Engineer: The target is a Velvet domain-containing protein from Podosporaceae.

Target sequence: MSSSRSSRREVQNVVVQVQPPANVSTNSTIYPAITVRASTRWSSSVAYLSAMATLYNSNGDVEYALQGNLNQSPLEIQENAGSGSSSRGIAAYFSFDDLSVSTPGTFYIHISVMGWSQDQSSCEVIGQVTTNYFGVY

Starting minibinder: MKLEDFLRARGYDVTVKEKDGYTYVILRDKDGNPVLTLKKKKGSNIIHIKDNSVSLNLVALVFALAIQ

Here is the predicted structure of the unmutated complex.
Amino acid sequence: MSSSRSSRREVQNVVVQVQPPANVSTNSTIYPAITVRASTRWSSSVAYLSAMATLYNSNGDVEYALQGNLNQSPLEIQENAGSGSSSRGIAAYFSFDDLSVSTPGTFYIHISVMGWSQDQSSCEVIGQVTTNYFGVY
Amino acid sequence: MKLEDFLRARGYDVTVKEKDGYTYVILRDKDGNPVLTLKKKKGSNIIHIKDNSVSLNLVALVFALAIQ
Repeated sequence: MSSSRSSRREVQNVVVQVQPPANVSTNSTIYPAITVRASTRWSSSVAYLSAMATLYNSNGDVEYALQGNLNQSPLEIQENAGSGSSSRGIAAYFSFDDLSVSTPGTFYIHISVMGWSQDQSSCEVIGQVTTNYFGVY
Repeated sequence: MKLEDFLRARGYDVTVKEKDGYTYVILRDKDGNPVLTLKKKKGSNIIHIKDNSVSLNLVALVFALAIQ
């Protein structure tokens, strides 16, 4: 019943590489920037990737105090990476470099990595991950 | 506050429907025009989108409702 941090067992393809600091001031930019790595494959249905950030409080409820760009394009994509020698394998890196929280509390950020069709008529949830809890003062 | 209430406070009308194993989330502006429509089958990781004319931040929040 104890805590398990192994979201990796279900979704190992998305990890938080840079966690938020343990504490940040209200309305101050979260630094260092939260950074996420996604390991996936190009498929015929996916033309580009994005990552979406959502703030949650300690009760697990969505919070609306997250400011900045909640939807990020990849900062970098490394082709032929992640899963060995696959020519379709990629590693995508996302940086949330302008986030801040407008109210005090204890929060975590949930990040979904999405693969979009070229015409944006569909997207696939490639993976999801949460940050560590952090305090806002 | 629930996401639906947050969106309504911002002048959007949100309809969530369940039909034939699909969840539909329809966001309408104050004039009743669809500005985001999501459709997702239970158990699928594919989200179908139409009528998307809102900000990317708002899309992220509405996706939180649909991904649940």

Analyst: All structures and outcomes here are computed, with each sequence change judged from a predicted interface rather than measured.

Engineer: What happens with p.Asn52Ser and p.Asn57Asp in the binder?

Analyst: The variant ranks worse. Binder position 52 has no steady contact either way. Asn57, in helix 2, hydrogen-bonds to the backbone of target Gly68 and Leu70; Asp57 bonds to target Asn71 instead, and the pose shifts. Aspartate lacks the amide hydrogens to donate to backbone carbonyls, which may explain the loss.

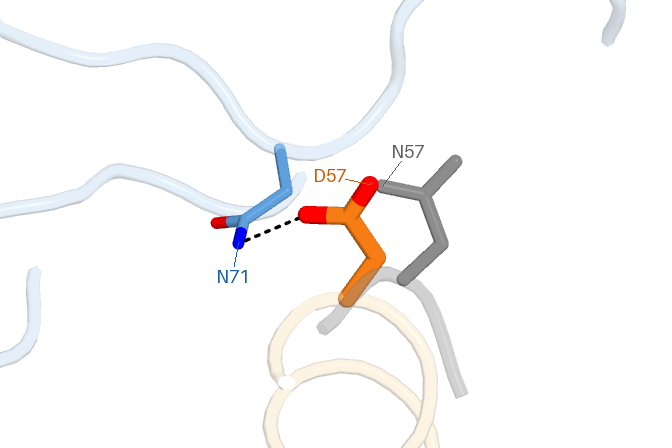
p.Asn57Asp near target Asn71, with the old binder laid onto the new pose: old side chain gray, new one orange, target residues blue. In every panel, a dashed line is a polar contact in that particular model; the text counts only contacts that most of the models share.

Engineer: What about p.Asn45Leu, p.Ile47Leu and p.Ala64Phe?

Analyst: Predicted affinity is far lower, and no reliable pose emerges. In the parent sequence, binder Asn45 and Ile47 pair backbone to backbone with target Val125 and Cys123, while Ala64 only grazes target Thr54 and Tyr56. Disturbed strand pairing or a crowding phenylalanine could be responsible.

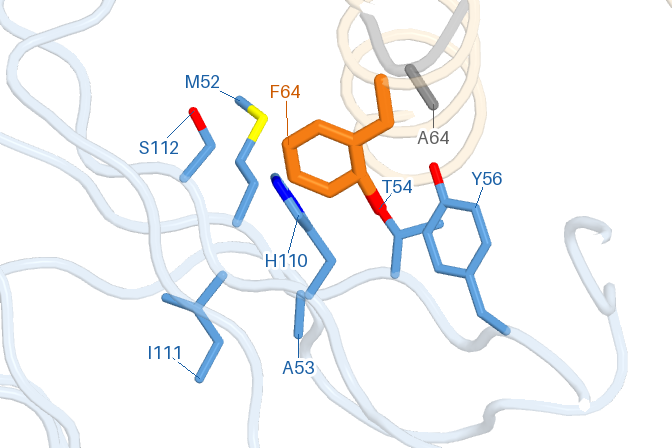
p.Ala64Phe with target Thr54, Tyr56 and His110.

Engineer: And p.Phe6Tyr with p.Ala60Val?

Analyst: That is a large predicted gain, and it becomes the parent sequence. Binder Tyr6 in helix 1 rests on target Tyr64, as phenylalanine did. In helix 2, Ala60 reached only target Met52, whereas Val60 also meets target Leu70 and Asn71. Fuller nonpolar packing is a plausible cause, though neither substitution is tested alone.

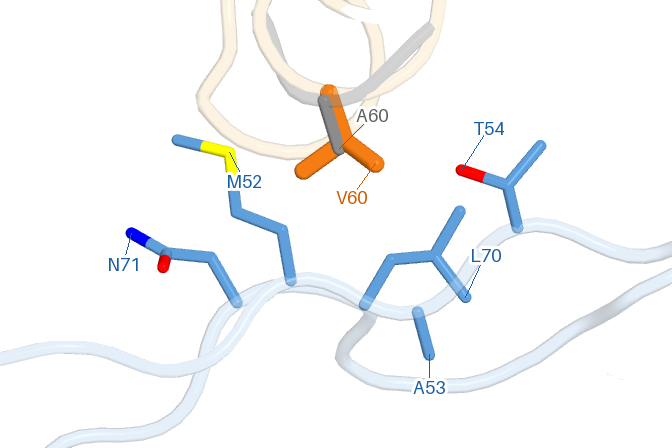
p.Ala60Val with target Met52, Leu70 and Asn71.

Engineer: How do p.Leu3Glu, p.Ile46Ala and p.Ile47Ala fare?

Analyst: They underperform in silico. Binder Glu3 bonds to target Tyr56, giving up leucine's hold on target Tyr64. In strand 4, Ala46 still touches target Glu124, and Ala47 keeps its backbone bond to target Cys123 but loses the side-chain packing. The pose shifts, perhaps because both regions lose hydrophobic support.

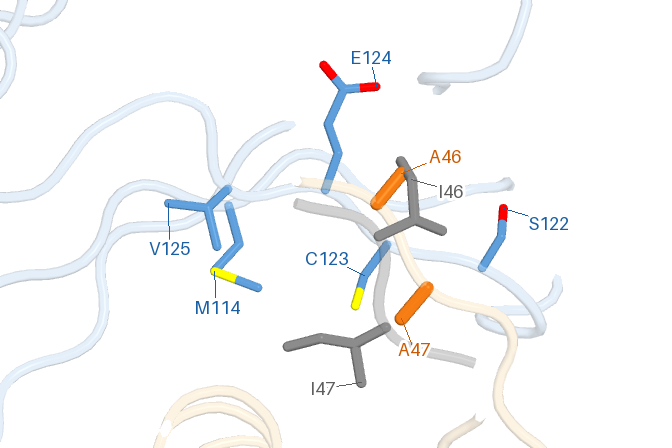
p.Ile47Ala and p.Ile46Ala with target Cys123, Glu124 and Val125.

Engineer: What do p.Lys2Gln and p.Ala64Phe do?

Analyst: They are predicted to weaken binding greatly. Binder position 2 only brushes target Tyr64 in either form. Binder Phe64 now lies against target Val62, yet both variants carrying it fall far behind, suggesting that a ring is too bulky here.

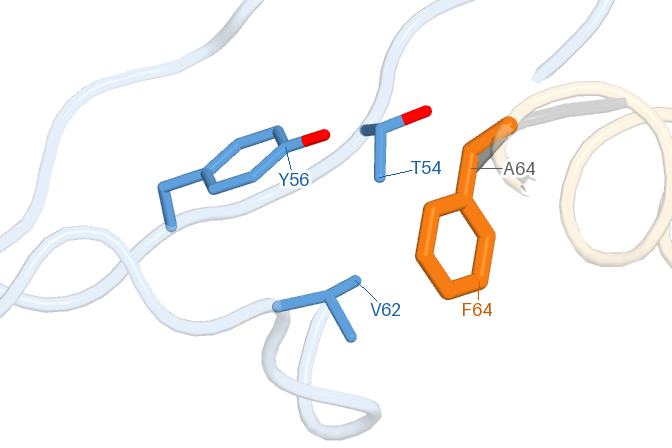
p.Ala64Phe with target Thr54, Tyr56 and Val62.

Engineer: Suppose we take p.Ile49Val and p.Phe63Met.

Analyst: Predicted affinity is higher, so both carry forward. Binder Val49 keeps its packing on target Trp116 and its backbone bond to target Ser121, while shedding isoleucine's packing on target Ser121, Ser122 and Cys123. Binder Met63 covers the same patch as phenylalanine: target Met52, Met114, Trp116 and Cys123. A smaller and a more flexible side chain may fit together more easily around the tryptophan.

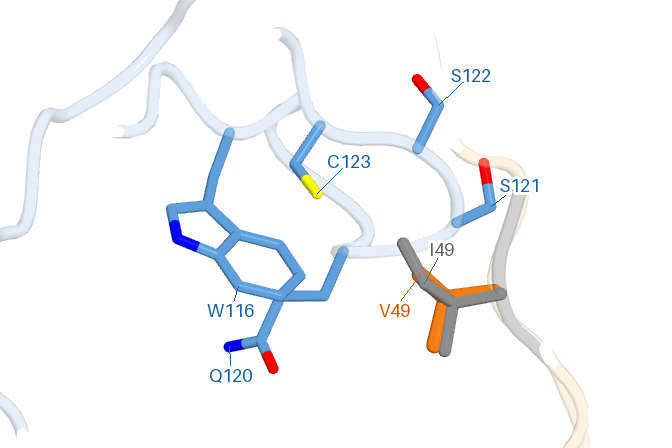
p.Ile49Val with target Trp116, Ser121 and Cys123.

Engineer: Then p.Val49Met with p.Leu61Phe?

Analyst: This ranks worse. Binder Met49 retains valine's contacts, and Phe61 packs against target Tyr64 and Leu70, where leucine made little contact. However, binder Met1 loses its backbone bond to target Tyr64. The ring may unsettle that region, or methionine may suit the strand less well than valine.

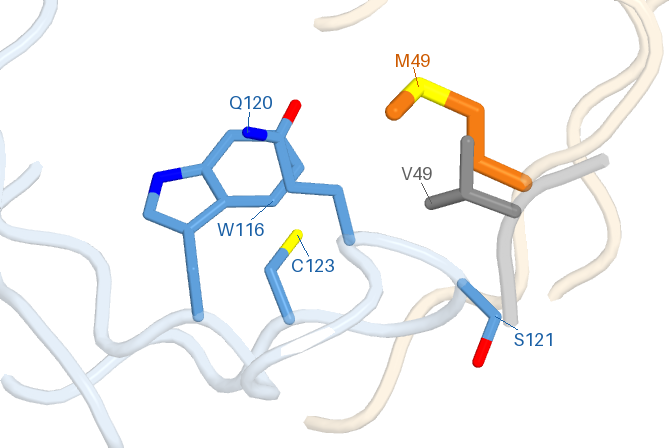
p.Val49Met with target Trp116 and Ser121.

Engineer: Where do p.Met1Tyr, p.Tyr6Leu and p.Ile47His land?

Analyst: Far below the parent sequence in predicted affinity. Binder Leu6 still touches target Tyr64, but Tyr1 and Leu3 let go of it. Binder His47 keeps the backbone bond to target Cys123 without packing on it. Two separate regions loosen, so the blame cannot be assigned.

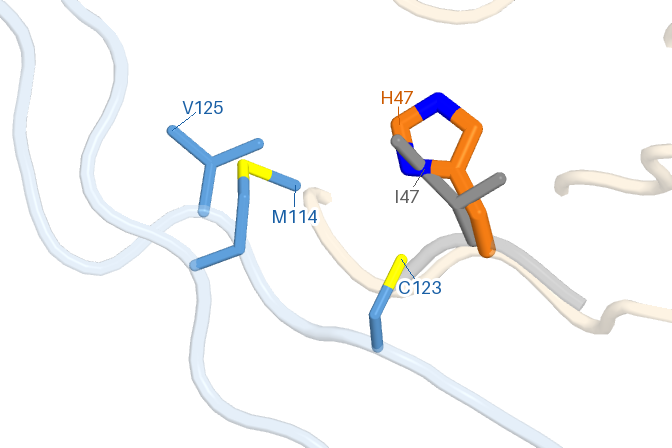
p.Ile47His with target Met114, Cys123 and Val125.

Engineer: How about p.His48Ser and p.Val60Ile?

Analyst: The pair gives a predicted loss. Binder position 48 remains peripheral, and Ile60 meets the same target residues as valine. Binder Asn57, though, loses its bonds to the target backbone, and Val49 leaves target Trp116. The extra carbon may nudge helix 2 out of place.

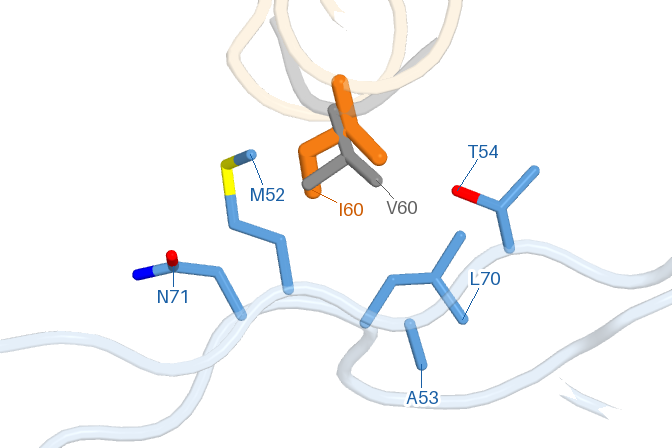
p.Val60Ile with target Met52, Leu70 and Asn71.

Engineer: And p.Asn45Ala with p.Val49Ile?

Analyst: The variant ranks far worse. Binder Ala45 preserves the backbone bond to target Val125, and Ile49 regains packing on target Ser121. Meanwhile, binder Ile46 leaves target Glu124, and Asn57 again loses its bonds to target Gly68 and Leu70. Those indirect losses may outweigh the added packing.

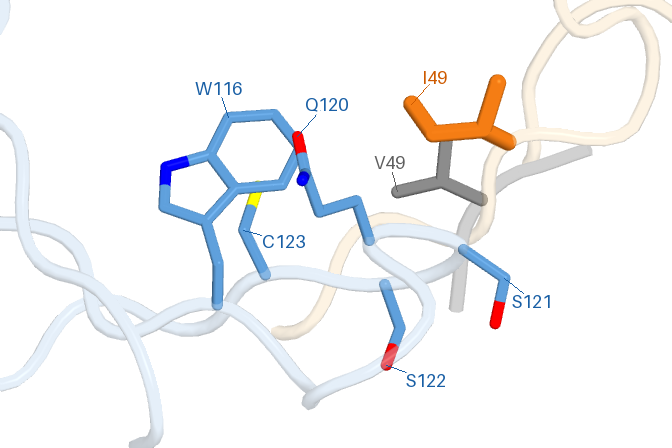
p.Val49Ile with target Trp116 and Ser121.

Engineer: What comes of p.Ile46Val and p.Val60Ser?

Analyst: A large predicted loss. Binder Val46 contacts target Glu124 just as isoleucine does. Binder Ser60 still touches target Met52 and hydrogen-bonds to target Asn71, but no longer packs on target Leu70. A hydroxyl seems a poor substitute for valine's nonpolar bulk.

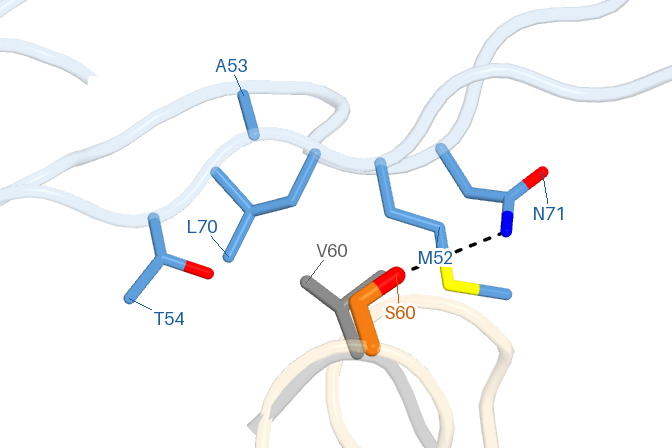
p.Val60Ser with target Met52, Leu70 and Asn71.

Engineer: What of p.Leu3Ser and p.Ile47Gln?

Analyst: Predicted affinity drops sharply, and the binder's placement becomes uncertain. Polar side chains replace the binder's hydrophobic contacts with target Tyr64 and Cys123, plausibly undermining both footholds at once.

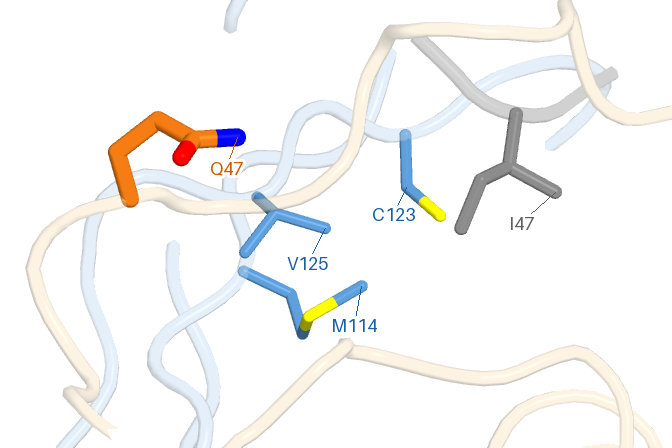
p.Ile47Gln near target Met114, Cys123 and Val125, with the variant laid onto the earlier design's pose.

Engineer: Now p.Asn45Tyr with p.Val60Ser?

Analyst: It underperforms badly in silico, with no dependable pose from which to read contacts. Binder Ser60 again removes the valine that sits against target Met52 and Leu70. Tyr45 might also disturb the pairing with target Val125.

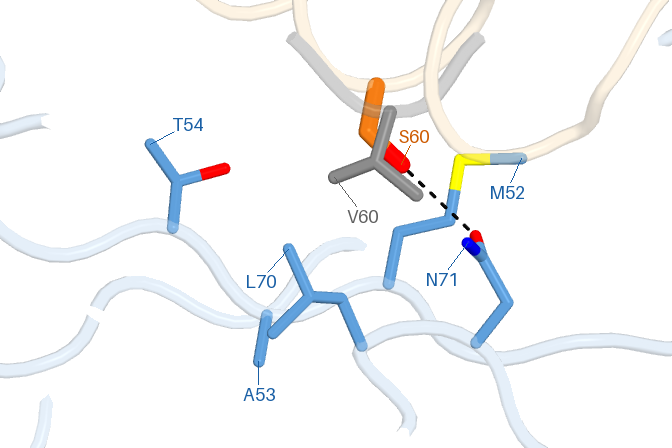
p.Val60Ser with target Met52, Leu70 and Asn71.

Engineer: How does p.Lys2Glu with p.Met63Leu compare?

Analyst: It is predicted to weaken binding. Binder Glu2, like lysine, hardly meets target Tyr64. Binder Leu63 keeps target Met52 and Trp116 but misses Met114 and Cys123. Branched leucine may fit this patch less well, although the charge reversal could also contribute.

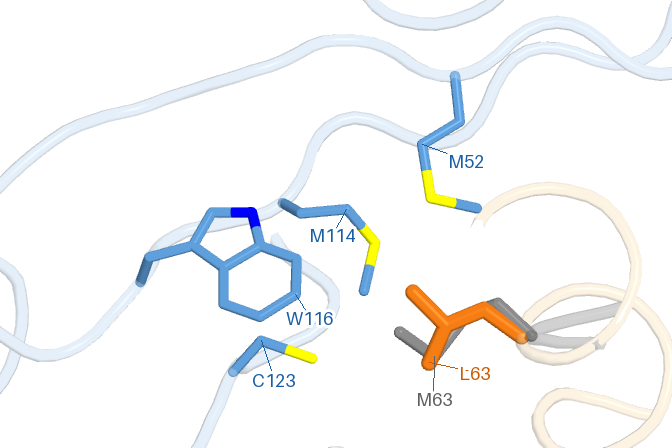
p.Met63Leu with target Met52, Met114, Trp116 and Cys123.

Engineer: And p.Ile47His, p.His48Thr and p.Val60Ile together?

Analyst: They rank far worse, and the prediction settles on no trustworthy pose. Binder His48 only skims target Ser121 and Ser122 in the parent sequence. His47 and Ile60 replace well-packed residues and both appear in earlier losses, making them the likelier causes.

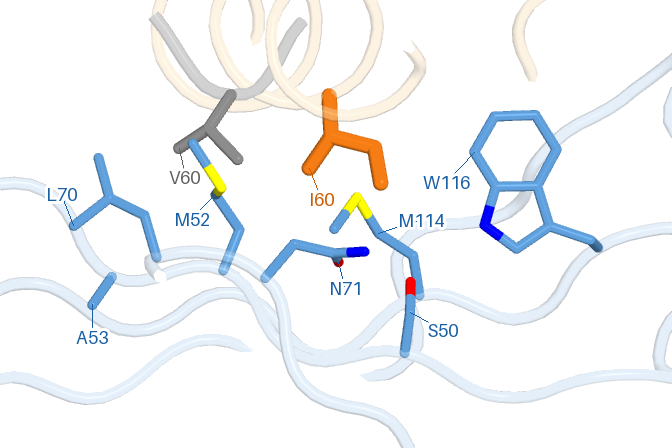
p.Val60Ile with target Met52, Leu70 and Asn71.

Engineer: What about p.Lys41Arg, p.His48Ser and p.Ile67Leu?

Analyst: Predicted affinity is essentially unchanged, and the parent sequence stays. Binder position 41, in strand 3, makes no steady contact, and 48 remains marginal. Binder Leu67 keeps target Val125 while losing Met114. Ser48 appears tolerated, which points toward Ile60 in their earlier joint loss.

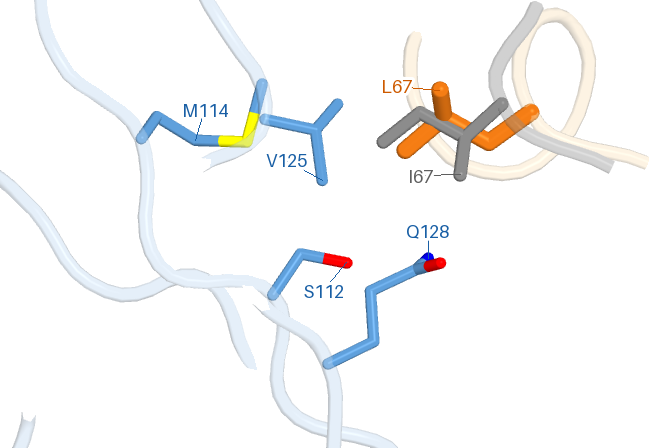
p.Ile67Leu with target Met114 and Val125.

Engineer: What follows from p.Ile47Phe and p.Met63Val?

Analyst: A steep predicted loss. Binder Phe47 keeps its backbone bond but packs on target Val125 instead of Cys123. Binder Val63 touches target Met114 and Cys123 but loses Met52 and Trp116. The pose shifts, pulling binder Met1 and Leu3 off target Tyr64. Redistributing bulk this way apparently changes how the whole binder sits.

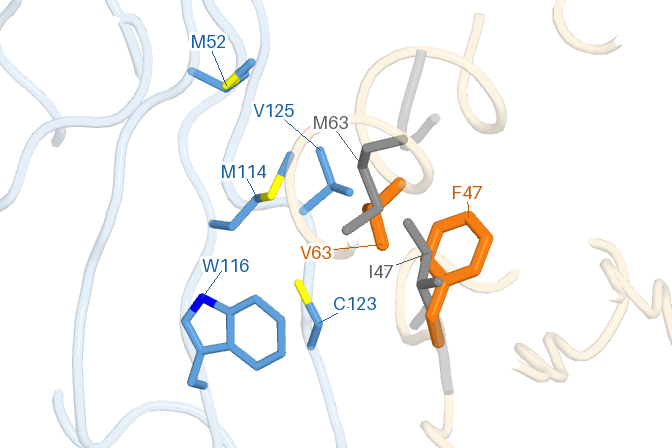
p.Ile47Phe and p.Met63Val with target Met52, Met114, Trp116, Cys123 and Val125.

Engineer: And p.Leu3Ile with p.Ile47Glu?

Analyst: Predicted affinity is much lower. Binder Ile3 holds target Tyr64 and adds Val62. Binder Glu47 loses target Cys123, and the strand slips out of register: binder Ile46 now pairs with target Cys123, and His48 with target Ser121. The slip may keep the charged side chain off a hydrophobic surface.

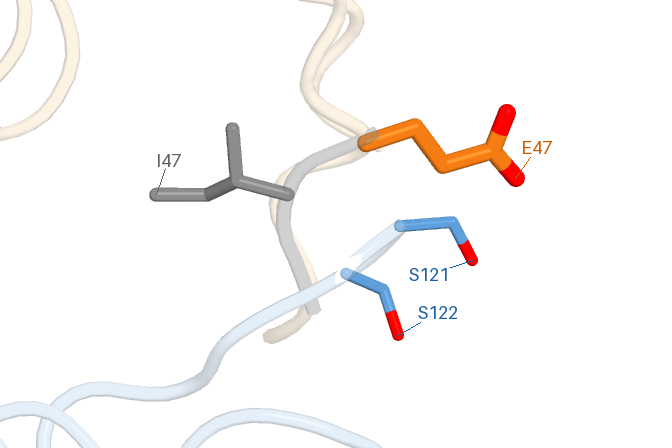
p.Ile47Glu near target Ser121 and Ser122, with the old binder laid onto the new pose.

Engineer: How do p.Leu56Asp, p.Val59Met and p.Ala66Val do?

Analyst: They outperform the parent sequence in silico and are kept. All lie in binder helix 2. Asp56 sits against target Asn71, which leucine scarcely reached, plausibly a better match for a polar neighbor. Met59 extends to target Trp116, where valine only grazed target Met52; methionine often packs well on aromatic rings. Position 66 stays clear of the target. Binder Met63 loses target Met114 and Cys123, so those contacts seem dispensable here. No substitution can be credited alone.

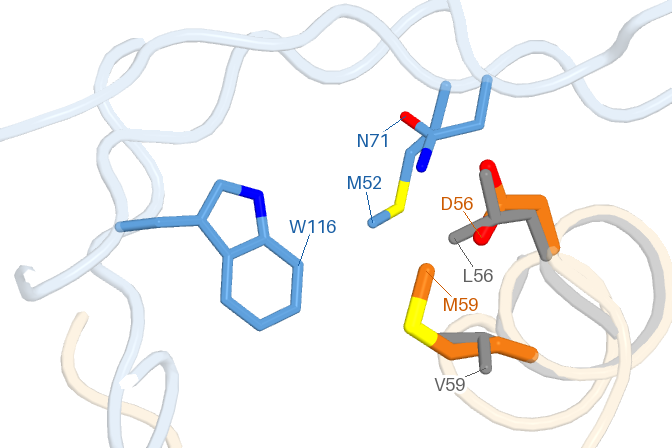
p.Val59Met and p.Leu56Asp with target Met52, Asn71 and Trp116.

Engineer: Which design is best overall?

Analyst: That variant, which ranks far better than the start and has a confidently predicted interface. It carries p.Phe6Tyr, p.Ile49Val, p.Leu56Asp, p.Val59Met, p.Ala60Val, p.Phe63Met and p.Ala66Val.

Final sequence: MKLEDYLRARGYDVTVKEKDGYTYVILRDKDGNPVLTLKKKKGSNIIHVKDNSVSDNLMVLVMALVIQ

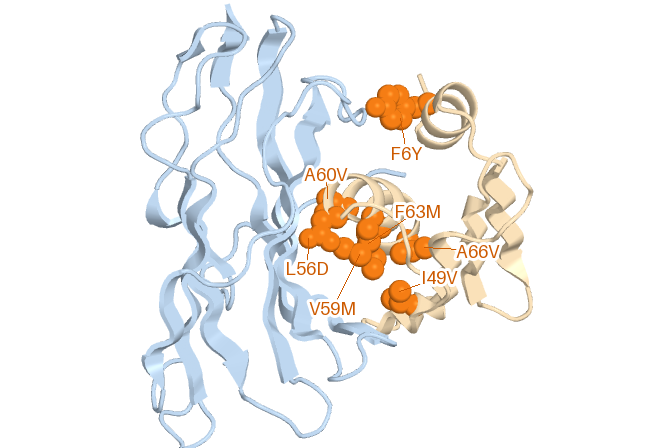
The final complex, with the target pale blue, the binder pale orange and side chains that differ from the start as orange spheres.

Engineer: What does this target want from a binder?

Analyst: The predictions favor three anchors, with the caveat that every variant combines substitutions. One is backbone pairing of binder Asn45, Ile47 and Val49 with target Val125, Cys123 and Ser121. Isoleucine suits 47, since every variant replacing it ranks worse, and compact valine suits 49.

Another is helix 2, lying on the hydrophobic surface around target Met52, Leu70 and Trp116. The predictions favor valine at binder position 60, flexible methionines at 59 and 63, and an aliphatic residue at 67 against target Val125. At the edge, binder Asn57 bonds to the target backbone, and Asp56 lies beside target Asn71.

The third is target Tyr64, held by the backbone of binder Met1, hydrophobic Leu3 and an aromatic ring at 6.

The predictions disfavor polar side chains at binder positions 3, 47 and 60, aspartate at 57, isoleucine at 60, leucine or valine at 63, and phenylalanine at 61 or 64. Added contacts seem to help only while these anchors stay in place.